# Design review: a nanobody against aldehyde-activating protein

Target, aldehyde-activating protein: MADLPIEGGCLCGAIRYELTEAPLHSTICHCRMCQQAAGAAVVPWVTVKIEAFRVTKGELKDYRSSPPASRGFCGNCGTQISFWHEARGEEIDVTLASLDDQDAFPPTRQIFTESRPAYMKGFDADLPGME

Starting nanobody, numbered sequentially along the chain: QVQLVESGGALVQPGGSLRLSCAASGFTSKSLFSRWYRQAPGKEREWVAGMLGSSDAKSYEDSVKGRFTISRDDARNTVYLQMNSLKPEDTAVYYCNVISSESYWGQGTQVTVSS

Modelled complex:
Amino acid sequence: MADLPIEGGCLCGAIRYELTEAPLHSTICHCRMCQQAAGAAVVPWVTVKIEAFRVTKGELKDYRSSPPASRGFCGNCGTQISFWHEARGEEIDVTLASLDDQDAFPPTRQIFTESRPAYMKGFDADLPGME
Amino acid sequence: QVQLVESGGALVQPGGSLRLSCAASGFTSKSLFSRWYRQAPGKEREWVAGMLGSSDAKSYEDSVKGRFTISRDDARNTVYLQMNSLKPEDTAVYYCNVISSESYWGQGTQVTVSS
């Protein structure tokens, strides 16, 4: 059981946040929009109730990535922090990699795997471990 | 200290309109989310609408979509709920909620829809 509040922030330290409740879900997303927004092949997210997400230092910038969706990020260093979608207006996704302890909530599911790039297929099998 | 004061609640006939206001003061940082909740007699408080503090992205509970509009005026530090085509089922105390470094609530304003 992780200690509350769960803390995180951006690369440069300008944004700090807390999660005041344990995440509802921990999910790896392969969708194209997440790939493009983060510049990464996948993005792991934790989902919390929106009242649990508190920005304690700095202010997120938002990018309206589609009519129903907005992505929060650090305006100084670009770290992606949050994803909000109007269909889930009472929840918010927070990037797992921006948590101070990203191993606290290992992903238990993944979505949009049809968008996995071909170079990611068999990734661990074709590359040596980085120790 | 942070204060949220709702106003605009009234008795209206079905089909009528009201505009609720939530005036905010005492905030030292920009709001992250602004939300409206309501609580009808004998029921749990339920979410009605929400919007992000830094964009105009908005979300609504299904039963109010197309009838209610959340908005804000940053110069006045005020969040609004425009309620059109009101139904008796919309009768409730309406609460403003603002999230920044903490979650803050107003005291509520009564809306009654009755003929």

All structures here are computer models, and the effects on binding are predicted from them rather than measured.

## The CDR contacts around target I50, F53 and W84

Step 1. If you make L32Y/I99Q in the starting binder, predicted binding to the target goes down sharply. Binder L32, in CDR1, rests against target F53 and V55, while I99, in CDR3, lies against target I50 and E51. Both swaps bring polar groups to largely hydrophobic contacts, which may be the cost. The variant cannot be placed reliably on the target, and the starting design remains the current lead.

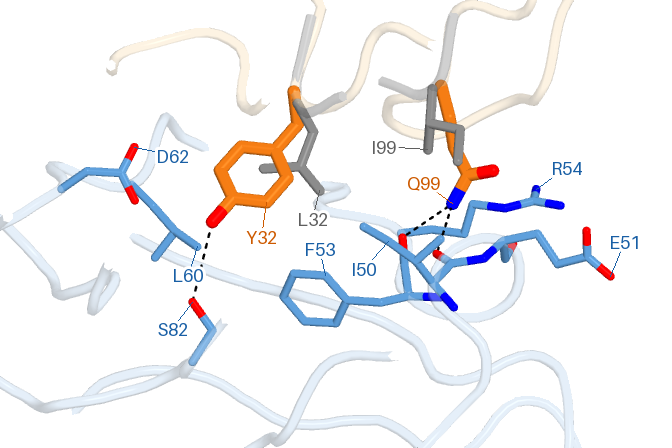
L32Y/I99Q near target I50, E51 and F53, with old side chains in gray, new ones in orange and target residues in blue. Each close-up shows one of several predicted models, with close polar atoms joined by dashes; some don't hold up in repeat predictions, and the text doesn't count them.

Step 2. In terms of predicted binding, A57M/K58V/S59T makes the binder far inferior to the current lead. In CDR2, A57 sits against target R64 and W84, K58 only grazes the surface, and S59 touches target W84 and E86, hydrogen bonding to the E86 backbone. A branched threonine could disturb that bond, or methionine could fit poorly, but the variant gives no dependable structure to check.

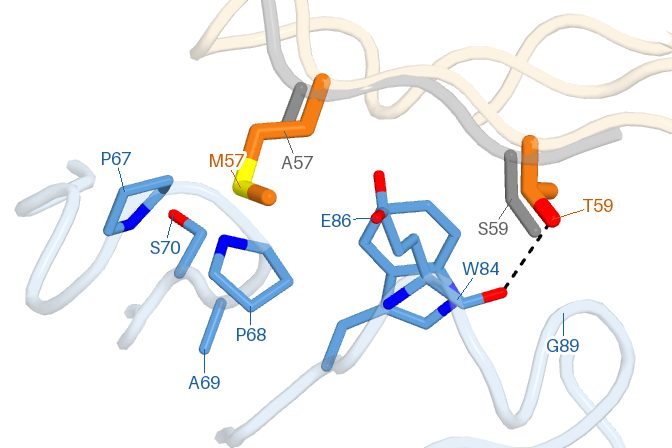
A57M and S59T beside target P68, A69, S70, W84 and E86.

Step 3. The predicted affinity of K30D/F33Y/E102K is severely compromised. In the current lead, K30 touches target E59, F33 nestles among target I50, F53 and I92, and E102 forms a salt bridge with target R54. The new contacts are uncertain, but both charge reversals would put like charges together. Repulsion is therefore a plausible cause, and the tyrosine cannot be judged separately.

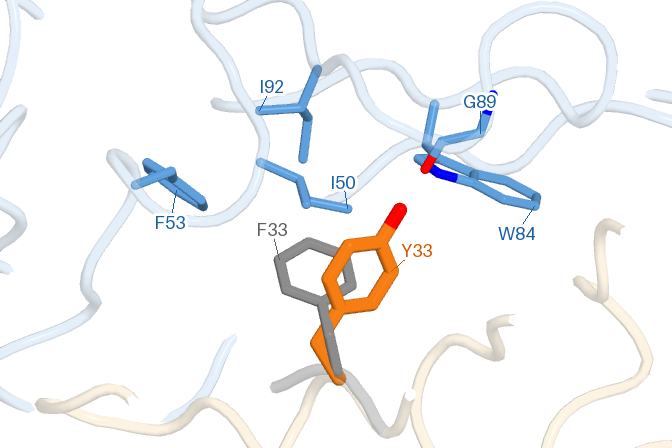
F33Y laid onto the earlier design's pose, among target I50, F53, W84, G89 and I92.

Step 4. When you put F33R/R35F/L52V into the binder, computed affinity falls steeply. No convincing bound arrangement emerges. Arginine would bring a charge into the hydrophobic site of binder F33, phenylalanine cannot keep the salt bridge from binder R35 to target E51, and valine shortens the side chain that meets target W84. Any of these could contribute.

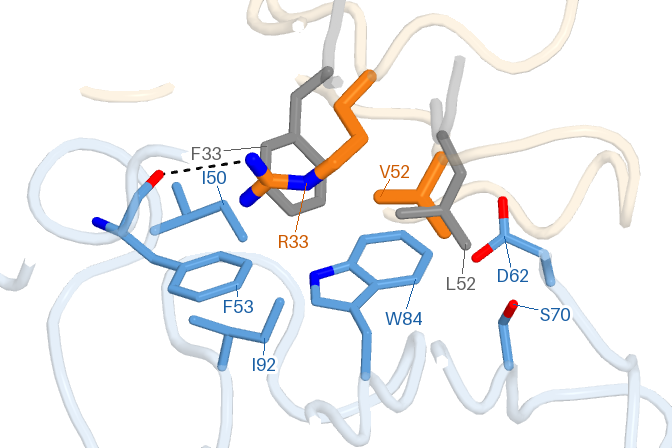
F33R and L52V near target I50, F53, W84 and I92.

Step 5. In terms of modelled binding, F33L/I99N/S101R is a long way behind the current lead. Binder F33 and I99 both cover target I50, while binder S101 only skims target R54 and V55. The variant's placement is unresolved, but losing the aromatic ring and making position 99 polar may leave I50 poorly covered. The bulky arginine could also be hard to accommodate.

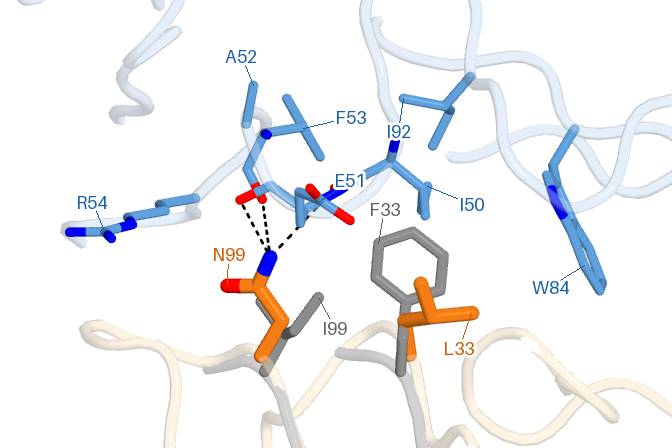
F33L and I99N around target I50, E51, F53 and I92.

Step 6. Taken as a set, L32F/S59D/E102Q appears to strongly disfavor binding in the prediction. Glutamine gives up the salt bridge from binder E102 to target R54, and aspartate at 59 would sit beside the similarly charged target E86. Phenylalanine also needs more room than leucine against target F53 and V55. With no trustworthy model of the variant complex, these explanations remain inferences.

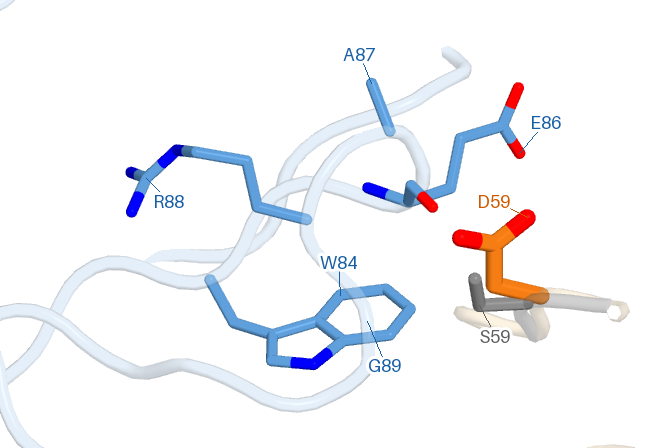
S59D laid onto the earlier design's pose, beside target W84, E86, A87 and R88.

## The binder loops facing target V55, E59, D62 and E90

Step 7. If you make S100T/S101Q, predicted binding goes down. Both CDR3 serines make only glancing contact with target R54 and V55, and the variant has no reliable placement. The contacts do not explain this loss.

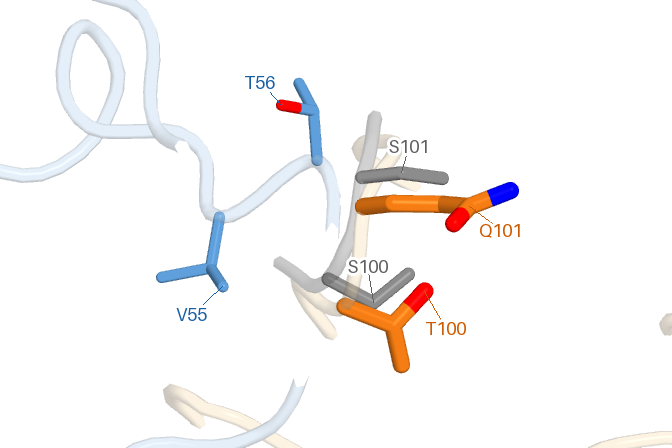
S100T/S101Q next to target V55 and T56.

Step 8. L52N/S54R/S100A is expected to make the binder much inferior to the current lead. Binder L52 leans on target W84, binder S54 hydrogen bonds to target D62, and binder S100 is hardly engaged. Arginine might seem a natural partner for D62, yet no well-defined complex results. It may be too long for the serine's place, or asparagine may be a poor substitute for leucine against the tryptophan ring.

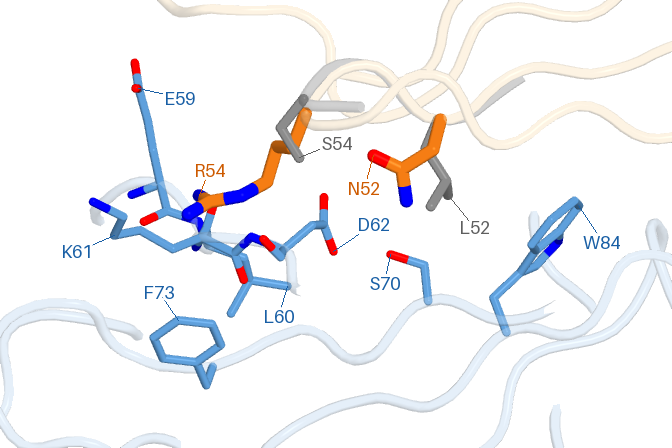
L52N and S54R laid onto the earlier design's pose, near target D62, S70, F73 and W84.

Step 9. The predicted affinity of K30R/F33Y is greatly improved, and this variant becomes the current lead. Where binder K30 simply touches target E59, R30 makes a backbone hydrogen bond to it. Binder Y33 keeps the contact with target I50, trades F53 and I92 for W84, and hydrogen bonds to target E90 and the backbone of G89.

Elsewhere, binder S29 now meets target E59, and binder S100 pairs backbone to backbone with target V55. Binder R35 loses its packing against target I50, as does framework W47 against target G89. The added hydrogen bonds plausibly outweigh these losses, though neither swap can take the credit alone. Since F33Y also appears in step 3, the contrast points toward the charge reversals as the trouble there.

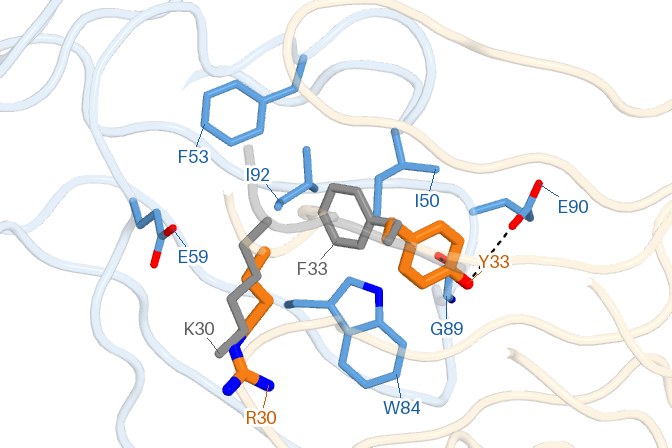
K30R/F33Y with target I50, E59, W84, G89 and E90.

Step 10. When you put Y33H/S55G into the binder, modelled affinity drops a long way. Histidine is shorter than tyrosine and probably cannot reach target G89 and E90 in the same manner. In the current lead, S55 hydrogen bonds to target D62 and lies against D62 and R64; glycine removes that side chain and may loosen CDR2. The variant's own contacts cannot be assigned with confidence.

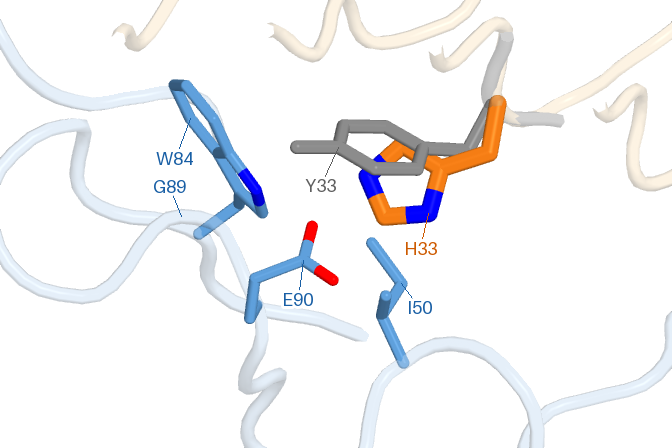
Y33H laid onto the earlier design's pose, among target I50, W84, G89 and E90.

Step 11. For predicted binding, R30A/I99P is a large step backward from the current lead. Alanine removes the positive charge near target E59, although a backbone hydrogen bond need not depend on the side chain. Proline replaces the isoleucine lying against target I50 and E51, and its rigid ring could distort the adjacent backbone pairing of binder S100 with target V55. No settled pose is available to confirm either idea.

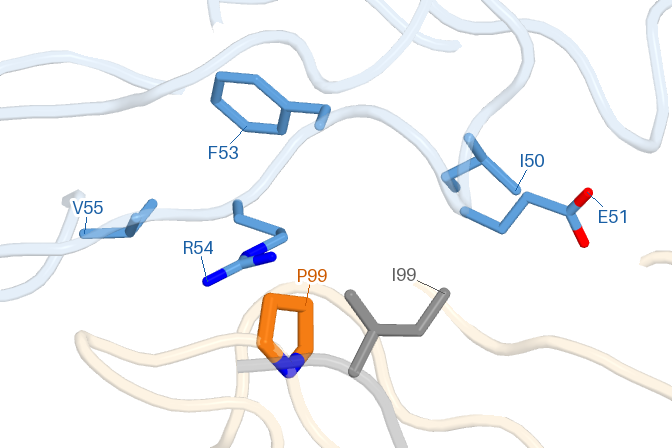
I99P beside target I50, E51, F53, R54 and V55.

## CDR2 near target R64 and CDR3 near target E51

Step 12. Taken together, A57L/S101A/S103E is predicted to weigh heavily against binding. Locally, the swaps look attractive. Binder L57 keeps alanine's contacts with target R64 and W84 and extends to P68, A69 and S70. Binder E103 forms a salt bridge with target R54, which the serine scarcely reaches, and position 101 stays peripheral.

The losses lie elsewhere. Binder S29 leaves target E59, binder Y33 loses its hydrogen bond to target E90, and the backbone bond between binder S100 and target V55 disappears. These may outweigh the local gains, so new contacts at a swapped residue are not enough to judge a design.

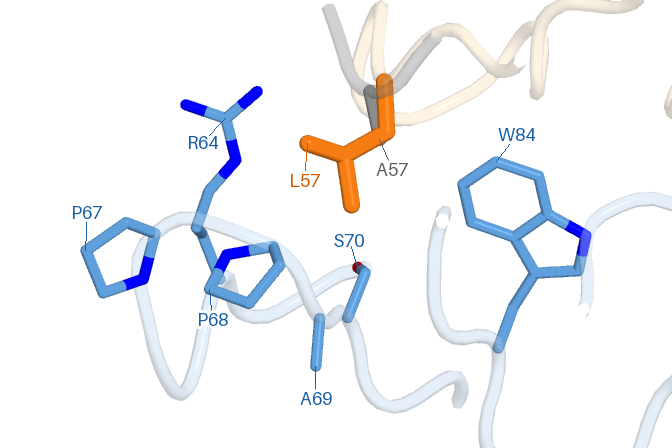
A57L against target R64, P68, A69, S70 and W84.

Step 13. If you make Y33F/A57L/S103E, predicted binding goes up, and this variant becomes the current lead, with R30 carried along. Binder L57 again spans target R64, P68, A69, S70 and W84. The restored F33 gives up tyrosine's hydrogen bonds and sits against target I50, W84 and I92. Binder E103 this time lies against target E51, a like-charge pairing that is unlikely to help.

Binder R30 gains a salt bridge with target E59, and binder W47 regains target G89. Meanwhile, target E90 loses a salt bridge with binder R35 and hydrogen bonds with binder Y37 and W47. Broader packing and the new salt bridge may account for the gain, but no swap is isolated. Step 12 shares A57L/S103E, so the difference between the two outcomes lies at binder position 33, position 101 or both.

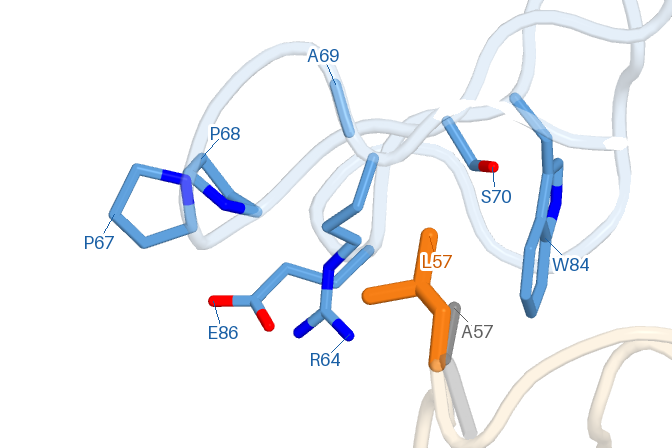
A57L with target R64, P68, A69, S70, W84 and E86.

Step 14. In computed binding, F33H/L52V/L57I leaves the binder far below the current lead. Histidine would put a more polar ring among target I50, W84 and I92. The other swaps replace the leucines touching target W84 with side chains that branch close to the backbone, which may spoil the fit despite their similar hydrophobicity. The model cannot locate this variant securely.

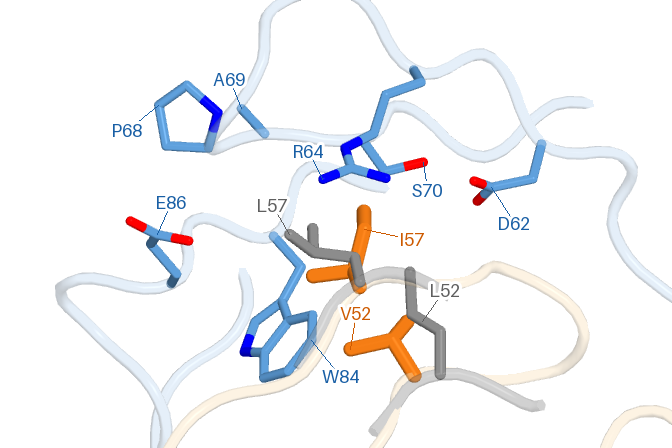
L52V and L57I laid onto the earlier design's pose, near target R64, P68, S70 and W84.

Step 15. The expected affinity of L32I/R35W/E103W is badly compromised. Replacing binder E103 removes the like charge near target E51, but replacing binder R35 sacrifices the salt bridge to that same residue. Two tryptophans may also crowd the area, and isoleucine changes the shape presented to target F53 and V55. The bound geometry is too uncertain to separate these effects.

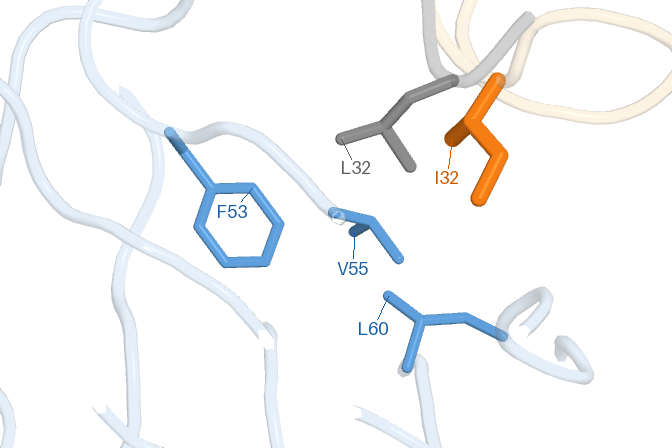
L32I laid onto the earlier design's pose, beside target F53, V55 and L60.

Step 16. When you put K58L/I99E into the binder, predicted affinity falls sharply. Binder K58 only brushes target W84 and E86, whereas binder I99 lies directly against target E51. Glutamate at 99 would add another negative charge where binder E103 already approaches E51. Repulsion is a reasonable guess, though there is no credible pose and K58L may contribute.

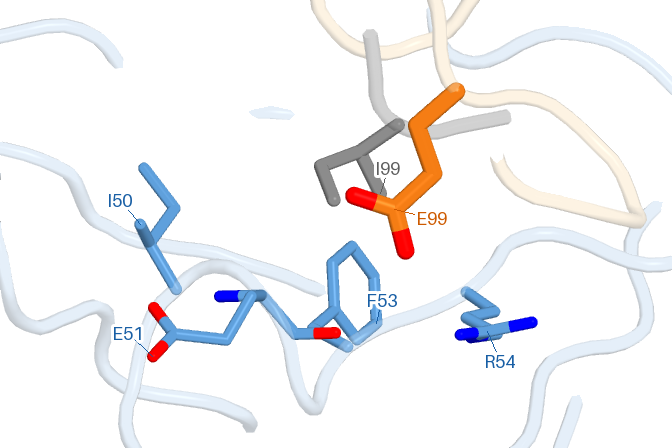
I99E near target I50, E51, F53 and R54.

## The interface as a whole

The best design comes from step 13 and differs from the start by K30R/A57L/S103E. It is predicted to bind far better than the starting nanobody, with moderate confidence in the modelled interface.

Final sequence: QVQLVESGGALVQPGGSLRLSCAASGFTSRSLFSRWYRQAPGKEREWVAGMLGSSDLKSYEDSVKGRFTISRDDARNTVYLQMNSLKPEDTAVYYCNVISSEEYWGQGTQVTVSS

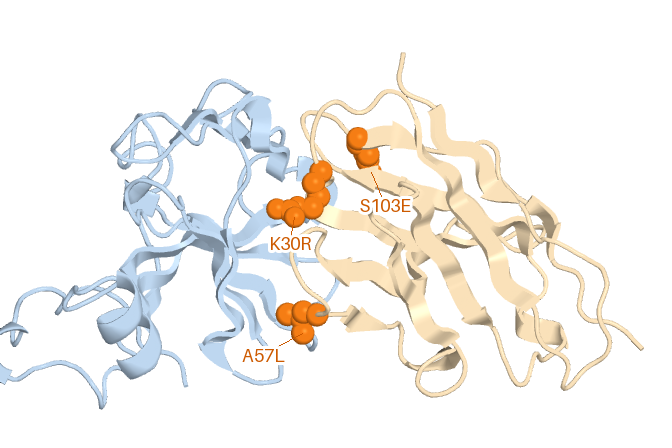
The whole final complex, with the target in pale blue, the binder in pale orange and side chains that differ from the start as orange spheres.

The predictions favor a hydrophobic center. In CDR1, that means L32 against target F53 and V55, and phenylalanine at 33 against target I50, W84 and I92, with tyrosine workable in some combinations. In CDR2, it means leucines at 52 and 57 against target W84, the latter also reaching R64 and P68 through S70.

Around that center, they favor complementary charges: binder R30 for target E59, binder R35 for target E51 and binder D56 for target R64. The best design also keeps a small hydrogen-bonding serine at 59 for the target E86 backbone, framework W47 against target G89 and E90, and nonpolar I99 against target E51. Binder E103 is carried along without evidence that it helps by itself.

The predictions disfavor combinations that reverse the charges at binder positions 30 and 102, replace R35 with an aromatic residue, put histidine, arginine or leucine at 33, swap L52 for valine or asparagine, or place a polar residue or proline at 99. Variants altering binder L32, S59, S100 or S101 also fare worse. Every step combines swaps, so these are leanings drawn from combinations rather than rules for single residues.